# Shaping a nanobody against a DUF1330 protein

The target is a DUF1330 domain-containing protein from a Leptospiraceae bacterium: MFMLYILVKLRIHADRLSEFEEYEERALSILRKHGGNLLYRLRPAREARTNNAHGFLDAEQNTEMITEIHLLHFPDYDSFQRYGQCPEKERLQAERDLIIAHTDIQLCNALQRPPF

The starting binder is this nanobody: QVQLVESGGGLVQAGGSLRLSCAASGRTSSLYIMGWFRQAQGKEREFVATIKWSDGSTYYTNSVKGRFTISRDDATNTVYLQMNSLKPEDTAIYYCAATTFELSDGVQPLELFFYWGQGTQVTVSS

Structure prediction before any mutation:
């Protein structure tokens, strides 16, 4: 059985968090229709403020963005493809783009699980 | 509901140039990234180049940097791949691809692209 794990990092406009919560409820409903699951919804325990490599961050605007990290799961690629192509996801895209400033997506392989 | 149609492939001598085009139609407003993959006979399909629709930023696989240029025309929803200084190693079927996901920069796995053209053959003779 081929399973997909998808790591998503979101940068959300902090002044739109109420809108994000309402959007996320509808987005998760669409995800579930296509066999997807949100396994974990995480926020960094402490917002990192130090990136000294190039002397910049969104540090002066740090309170304007909230980072969330989501782990998604799909049972197979066909389910993921149907989700990526569905009209319901497309209809939310303009709203999403006003609420979420940045998205990074990584397709992840599951490594061998140790015995419990 | 997105269709991608490639054109511009053909036979060319080493050192020559070709320009590939990919016209997108249908629900193109959902697309974040368009780009090109290629597949040589007996090999896996590989990433060549992408362009983000939002800001026009581009990324290339190392073997084509400096020789290939990806560009776009927003008015026609068309992406171009200008291929200069072609080598026999560039011989492949070139596929246009598109995704509805905003992706990070870098080499993109083909599994994140949901729309594909039928491919156009590029053959570079020595």
């Amino acid at each position: 059985m081929f399973m997909l794990y998808i790591l998503v990092k979101l940068r959300i406009h902090a002044d739109r968090l109420s809108e994000f919560e309402e959007y996320e409820e509808r987005a998760l409903s669409i995800l579930r229709k296509h066999g997807g699951n949100l396994l974990y919804r995480l926020r960094p325990a402490r917002e990192a403020r130090t990136n000294n490599a190039h002397g910049f961050l969104d540090a002066e605007q740090n309170t304007e963005m909230i980072t969330e990290i989501h782990l998604l799961h799909f049972p197979d690629y066909d389910s993921f493809q149907r989700y990526g192509q569905c009209p319901e996801k497309e209809r939310l895209q303009a709203e999403r783009d006003l609420i979420i400033a940045h998205t990074d997506i990584q397709l992840c392989n599951a490594l061998q699980r140790p015995p419990f | 509901q997105v269709q991608l149609v490639e054109s511009g492939g053909g036979l060319v001598q080493a050192g020559g140039s070709l320009r590939l085009s990919c016209a997108a139609s249908g629900r193109t407003s959902s697309l974040y990234i368009m780009g090109w993959f290629r597949q040589a006979q007996g090999k896996e399909r590989e990433f060549v180049a992408t362009i983000k629709w939002s800001d026009g930023s581009t990324y290339y696989t190392n073997s084509v940097k400096g020789r290939f240029t990806i560009s776009r025309d927003d008015a026609t929803n068309t992406v171009y791949l200008q291929m200069n200084s072609l080598k026999p190693e560039d011989t492949a079927i070139y596929y246009c691809a598109a995704t509805t996901f905003e992706l990070s920069d870098g080499v993109q796995p083909l599994e994140l692209f949901f729309y594909w053209g039928q491919g156009t053959q590029v053959t570079v003779s020595s």

Numbering runs sequentially along each chain, without an antibody scheme. All structures are computed, and every verdict on binding comes from a predicted score for the interface, not a measurement.

The target site has a helical part, including Phe80, Gly84, Gln85, Lys89, Glu90, Gln93, Arg96 and Asp97, and a strand part, including His102 to Ile105 and Leu107. Initially, the binder's CDR1 loop meets target Glu90, Gln93 and Asp97, while CDR3 spans both parts and reaches target Tyr77 in a loop. Each round starts from the best design so far, and substitutions carry forward only if they improve on it.

## CDR3 across strand and helix

Q: What does Leu103Asp, in the binder's CDR3, do?

A: The variant is expected to be a stronger binder and becomes the best design so far. Leucine rests against target Ile105, whereas aspartate hydrogen-bonds to that residue's backbone. A short polar group may suit the exposed backbone, though the contacts do not show why the nearby negative charge of target Asp104 is tolerated.

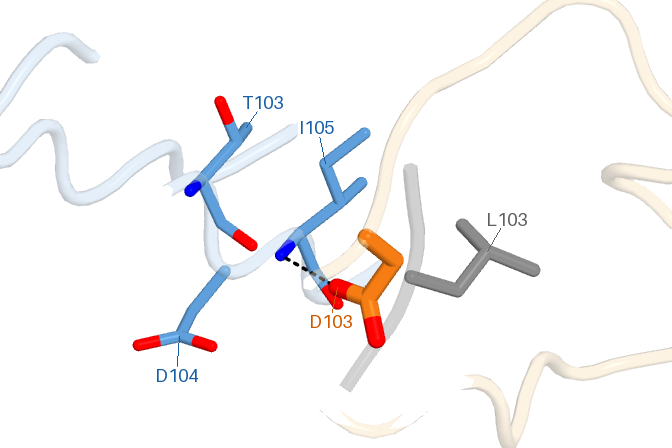
Leu103Asp, with the old side chain gray, the new one orange, and target Thr103, Asp104 and Ile105 blue. These views use one predicted model apiece and draw its polar contacts as dashes; only those that persist from model to model count as bonds in the text.

Q: How do Glu102Ser and Phe114Ser fare together in CDR3?

A: This pair is inferior by the score. Binder position 102 gives up a salt bridge to target Arg96. Ser114 hydrogen-bonds to target Gln81 but lacks the ring's packing across Tyr77, Phe80 and their neighbours. Binder Asp103 also loses its bond to the strand. Any of these losses could contribute.

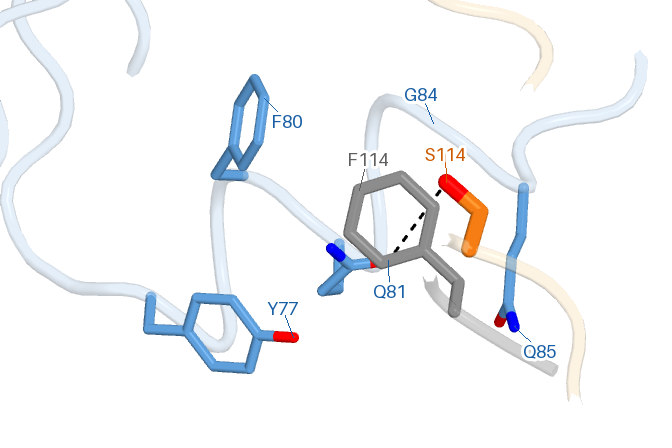
Phe114Ser beside target Tyr77, Phe80, Gln81, Gly84 and Gln85.

Q: What follows from Ser29Val in CDR1 with Glu102His, Ser104Ile and Tyr115Ser in CDR3?

A: A much weaker binder is expected. Beforehand, binder Ser29, Glu102 and Ser104 make polar contacts with target Glu90, Arg96 and Thr103 respectively, and binder Tyr115 lies against target Gln85. The variant cannot be placed reliably on the target, so its contacts offer no explanation.

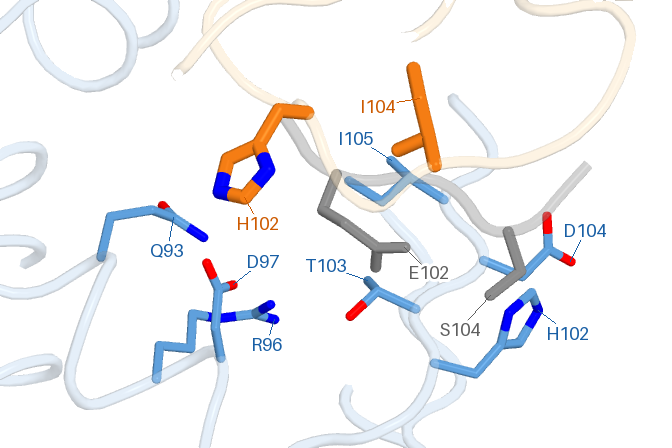
Glu102His and Ser104Ile near target Arg96, Asp97 and His102 to Ile105.

Q: Does shortening the binder's acidic side chain with Glu102Asp matter?

A: The score is essentially level, and glutamate stays. Aspartate only grazes target Arg96 and Thr103, where glutamate forms a salt bridge and hydrogen bonds. Those interactions therefore seem dispensable here, at least while the charge is kept.

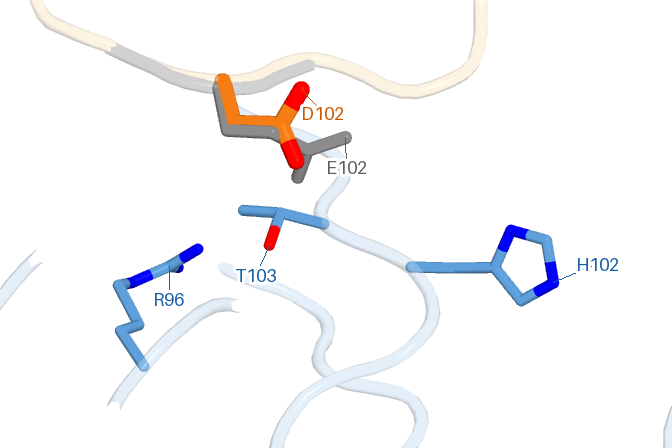
Glu102Asp with target Arg96, His102 and Thr103.

Q: What happens with Thr100Ala and Pro109Ser, both in CDR3?

A: By the score, the result is far inferior. Ala100 keeps the backbone bond to target Lys89 but has no hydroxyl to offer target Gly84. Ser109 drops proline's packing against target Leu107 and may loosen the loop. The two effects cannot be separated.

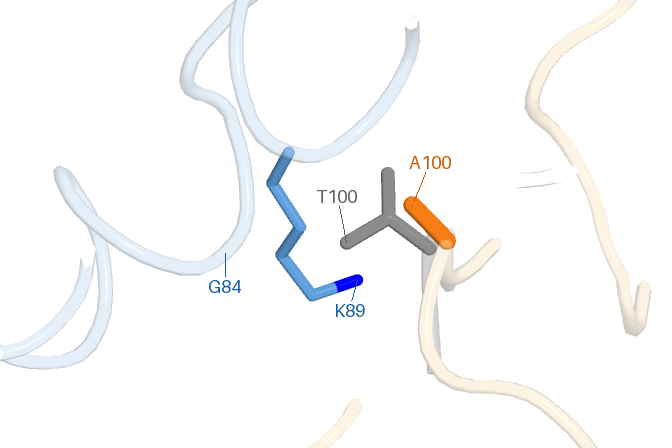
Thr100Ala beside target Gly84 and Lys89.

Q: How does Glu111Leu, further along CDR3, compare?

A: It is expected to be a much weaker binder. Leucine preserves the backbone bond to target Tyr77 and the contact with Leu107, and adds packing against Tyr77, so local contacts do not explain the drop. The cost may lie elsewhere, as binder Glu102 and Ser104 lose hydrogen bonds to the target strand.

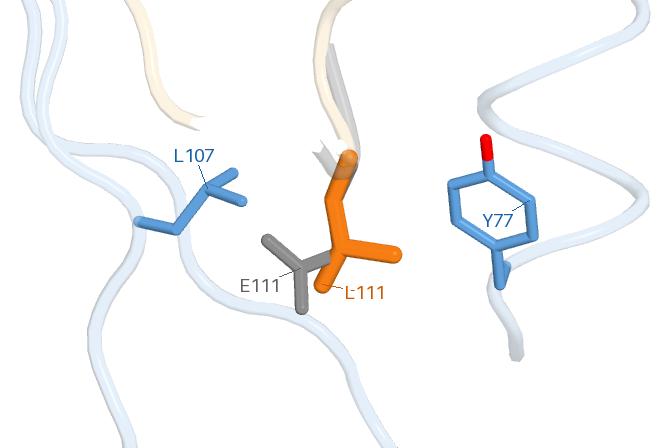
Glu111Leu with target Tyr77 and Leu107.

Q: What is the effect of Asp103Ser in CDR3?

A: Serine is far inferior by the score. It still hydrogen-bonds to the backbone of target Ile105 and removes the like charge beside target Asp104, so that bond alone cannot explain aspartate's advantage. Binder Tyr32, Thr100 and Ser104 all shift their contacts, suggesting that aspartate influences how the wider interface sits.

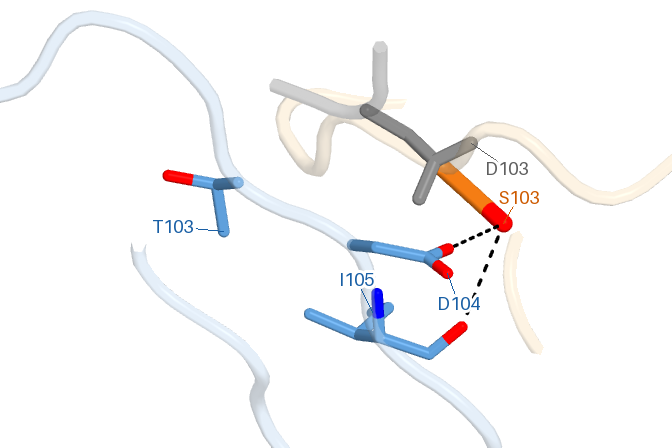
Asp103Ser against target Thr103, Asp104 and Ile105.

Q: What comes of pairing Asp105Asn with Gln108Leu in CDR3?

A: The design is superior by the score, and both substitutions are kept. Binder Asp105 has no stable partner, but neutral Asn105 hydrogen-bonds to target Asp104. Leu108 packs against target Ile105, which glutamine only brushes. An amide facing an acid and a hydrocarbon facing a hydrocarbon are both plausible gains, though neither is tested alone.

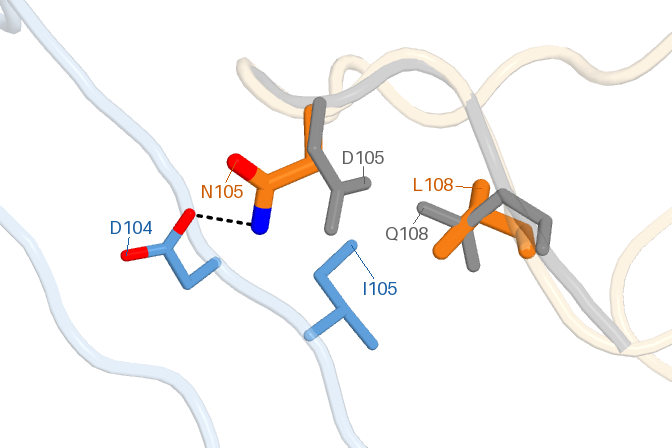
Gln108Leu and Asp105Asn with target Asp104 and Ile105.

## The CDR loops around the target's acidic residues

Q: What if Ile33Thr in CDR1 accompanies the CDR3 reversions Asp103Leu, Asn105Asp and Leu108Gln?

A: This combination is expected to be a far weaker binder. The reverted positions lose their hydrogen bonds to target Ile105 and Asp104 and their packing against Ile105, consistent with the earlier rounds. Binder position 33 has no lasting target contact either way, although an indirect effect is possible.

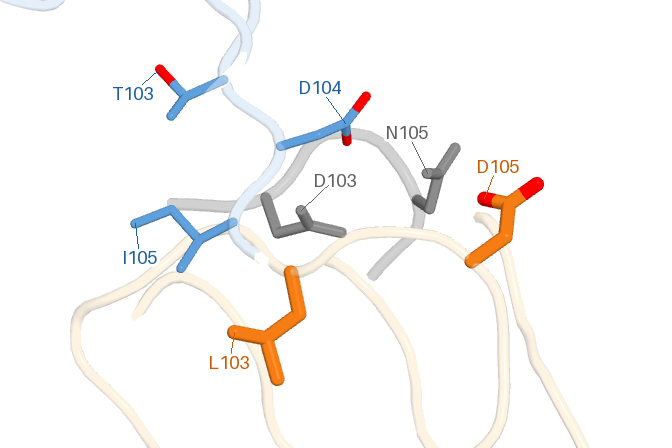
Asp103Leu and Asn105Asp beside target Thr103, Asp104 and Ile105.

Q: How does the design respond to Arg27Pro in CDR1 and Leu108Ile in CDR3?

A: It is markedly inferior by the score. Binder Arg27 forms a salt bridge with target Glu90, bonds to the Gln85 backbone and lies against Pro87, while proline merely skims Glu90. Ile108, branched closer to its backbone than leucine, loses target Ile105. Lost charge pairing and altered shape may both matter.

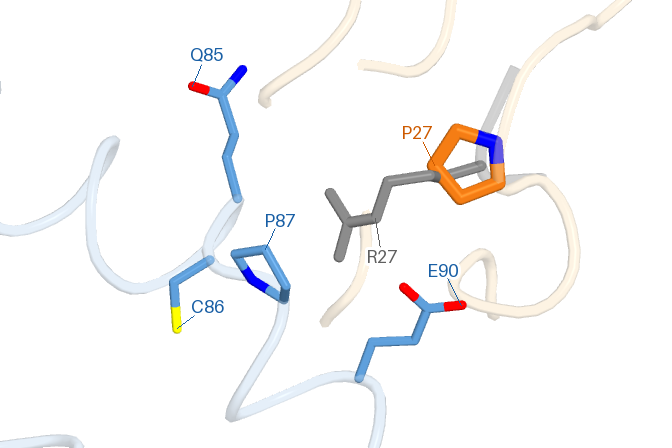
Arg27Pro near target Gln85, Cys86, Pro87 and Glu90.

Q: What about Tyr32Pro in CDR1 together with Asp103Pro in CDR3?

A: The prediction is a much weaker binder. Pro32 abandons tyrosine's contacts with target Gln93 and Asp97. Pro103 touches target Ile105 but makes no hydrogen bond to it. Proline also restricts the backbone and lacks an amide hydrogen, which could disturb either loop.

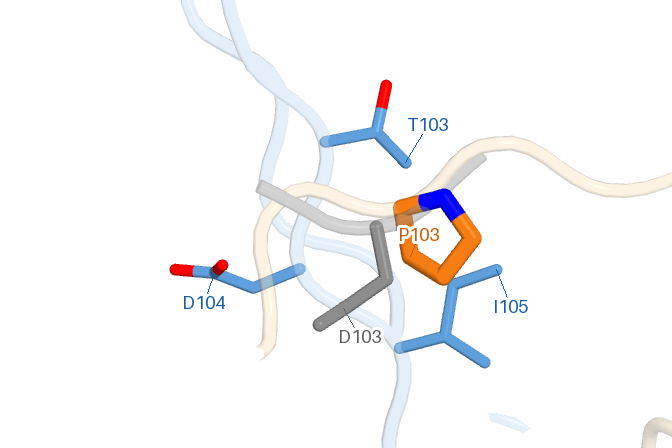
Asp103Pro with target Thr103, Asp104 and Ile105.

Q: Where does Ser54Arg in CDR2 lead when combined with Phe101Leu, Glu102Asp and Leu110Pro in CDR3?

A: The variant is expected to be a stronger binder, and all four substitutions carry forward. Arg54 reaches target Asp97 with a salt bridge where serine has no regular contact. Asp102 trades a hydrogen bond to target Thr103 for a salt bridge with Arg96, though it also approaches the like-charged Asp97. Leu101 retains target Ile105 but gives up phenylalanine's packing against Phe80, Tyr83, Gly84 and Lys89. Binder position 110 has no settled contact before or after. The new charge pairs may outweigh the lost packing, but no single substitution can be credited.

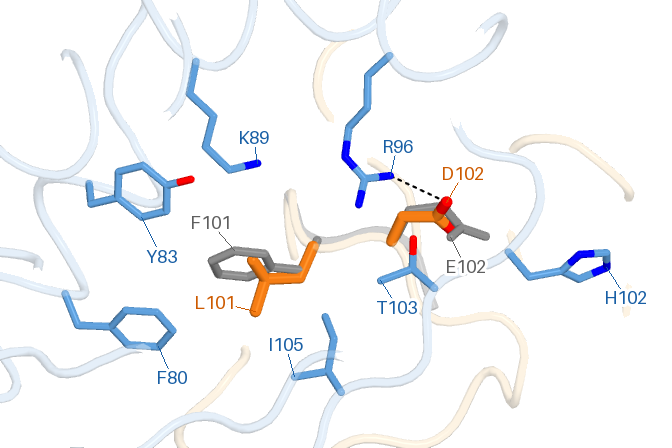
Phe101Leu and Glu102Asp among target Phe80, Tyr83, Lys89, Arg96, Thr103 and Ile105.

## The helical face, from Phe80 to Asp97

Q: What do Thr100Phe and Phe114Gly do in CDR3?

A: Together they are far inferior by the score. Phe100 packs against target Phe80 and Gly84 but sacrifices threonine's side-chain bonds to Gly84 and Lys89. Gly114 keeps a backbone bond to target Gln81 and loses the ring's packing. A ring at one position apparently cannot make up for these combined losses.

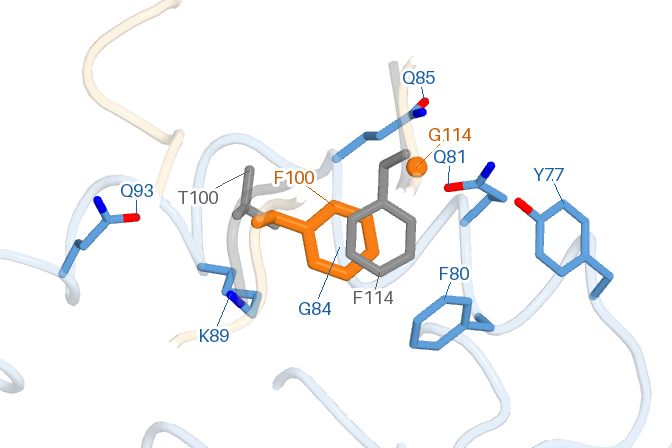
Phe114Gly and Thr100Phe with target Phe80, Gln81, Gly84, Gln85 and Lys89.

Q: How do the CDR3 substitutions Thr100Trp and Glu111Phe perform?

A: The expected result is a much weaker binder. Trp100 packs against target Tyr83, Gly84 and Lys89 and still bonds to Gly84, but loses threonine's bonds to Lys89. Phe111 adds contact with target Tyr77 and Phe80. Meanwhile, binder Arg27, Pro109 and Phe114 lose contacts, so the added bulk may displace other parts of the interface.

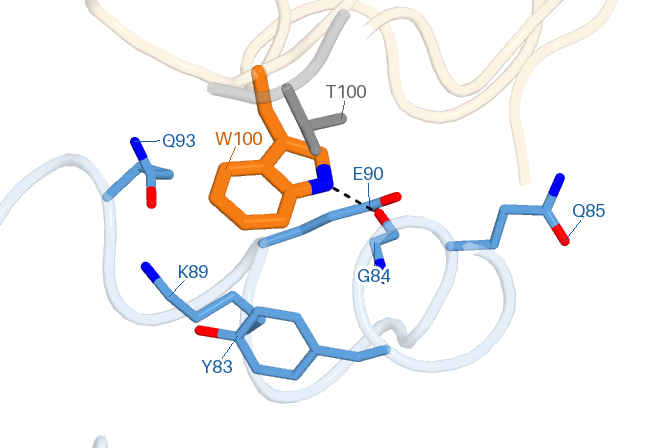
Thr100Trp beside target Tyr83, Gly84, Gln85 and Lys89.

Q: What results from Ser29Ala in CDR1 plus Tyr115Arg in CDR3?

A: The score rates this design far inferior. Alanine lacks the hydroxyl that bonds to target Glu90, and Arg115 replaces tyrosine's packing against target Gln85 with a hydrogen bond. Binder Arg27 also loses some contacts, so disruption around target Glu90 is one possible cause.

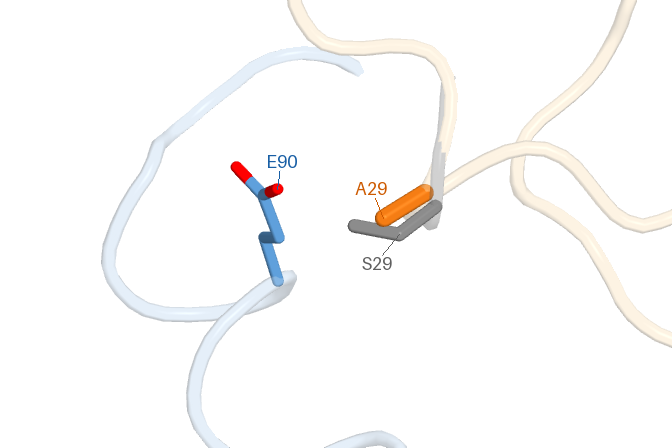
Ser29Ala next to target Glu90.

Q: What does Tyr32Trp do on its own in CDR1?

A: Tryptophan is expected to give a weaker binder. It lies against target Gln93 and Asp97 as tyrosine does, but makes no hydrogen bond to Asp97. This suggests that tyrosine's hydroxyl contributes something beyond the ring's packing.

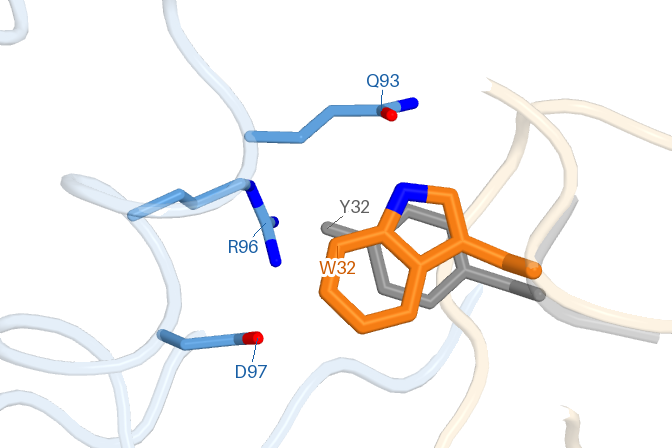
Tyr32Trp with target Gln93, Arg96 and Asp97.

Q: How does Tyr32Gln compare at the same binder position?

A: Glutamine is inferior to tyrosine by the score. It keeps contact with target Gln93 but neither packs against nor bonds to Asp97, and binder Ser29 loses its bond to target Glu90. Glutamine and tryptophan can both donate hydrogen bonds, so the placement of tyrosine's donor probably matters.

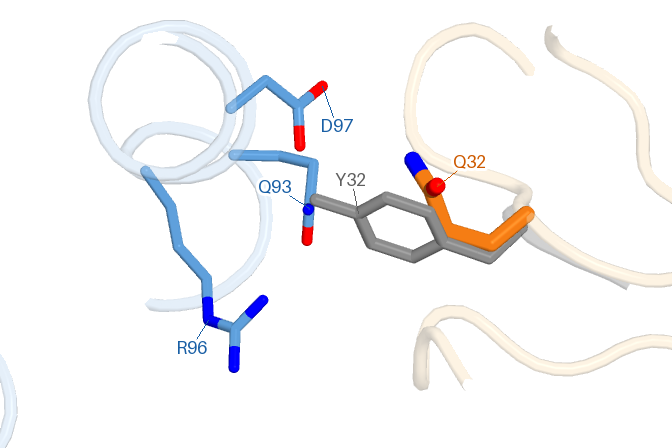
Tyr32Gln with target Gln93, Arg96 and Asp97.

Q: What is the outcome of Thr100Arg with Phe114Met in CDR3?

A: A weaker binder is expected. Arg100 bonds to the target backbone from Gly84 to Cys86 and lies against Glu90, but lacks threonine's side-chain bond to Lys89. Met114 preserves packing against target Phe80 and Gly84 while losing Gln81. Binder Arg27 and Ser29 lose hydrogen bonds to target Gln85 and Glu90, so the long arginine may compete with CDR1.

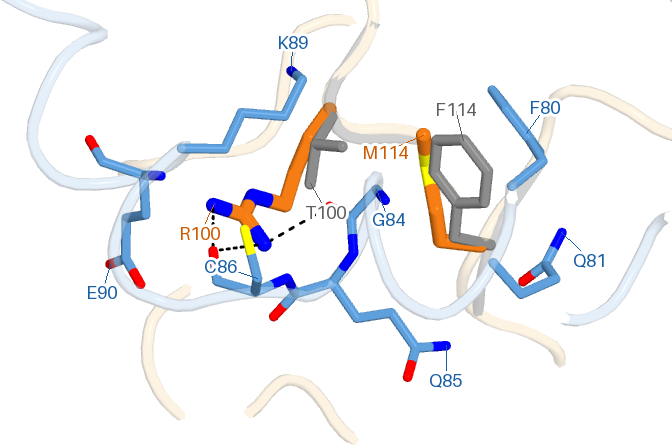
Thr100Arg and Phe114Met among target Phe80, Gln81, Gly84, Gln85, Cys86, Lys89 and Glu90.

## The whole interface

The best design overall comes from the round that introduces binder Arg54: QVQLVESGGGLVQAGGSLRLSCAASGRTSSLYIMGWFRQAQGKEREFVATIKWRDGSTYYTNSVKGRFTISRDDATNTVYLQMNSLKPEDTAIYYCAATTLDDSNGVLPPELFFYWGQGTQVTVSS

It carries Ser54Arg, Phe101Leu, Glu102Asp, Leu103Asp, Asp105Asn, Gln108Leu and Leu110Pro. Its interface is modelled with confidence, and it is expected to be a far stronger binder than the starting nanobody.

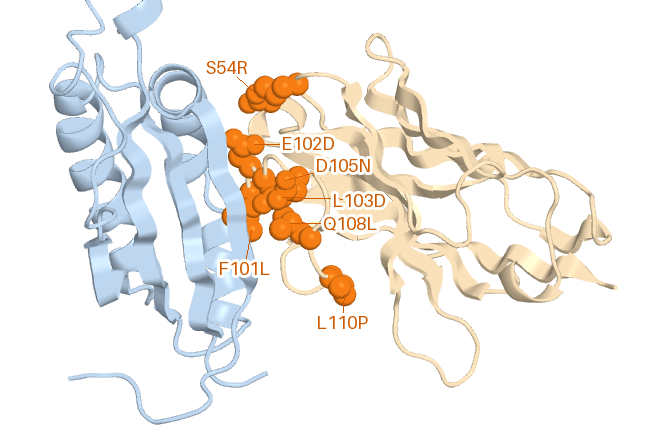
The final complex, with the target pale blue, the binder pale orange and side chains that differ from the start as orange spheres.

Along the target strand, the predictions favor short polar side chains in CDR3. Binder Asp103 bonds to the backbone of target Ile105, Ser104 to that of target Thr103, and Asn105 to target Asp104. Aspartate at 103 has the clearest support, outperforming both leucine and serine in single substitutions. Nonpolar binder residues Leu101, Pro109, Leu112 and Phe114 together cover target Ile105, Leu107 and Phe80.

On the helical face, the predictions favor positive charges and well-placed hydroxyls opposite the acids: binder Arg27 and Ser29 at target Glu90, and binder Arg54 and Tyr32 at target Asp97. Compact Thr100 on the binder bonds to target Gly84 and Lys89. Of these, only Tyr32 is tested alone, so the other preferences are less certain.

The predictions argue against proline at binder positions 27, 32 and 103, very small residues at 114, and alanine or bulky residues at 100, all on evidence from combined substitutions. They also favor keeping binder Glu111 over a hydrophobic replacement. Extra packing seems a poor trade on this target when it unsettles hydrogen bonds elsewhere.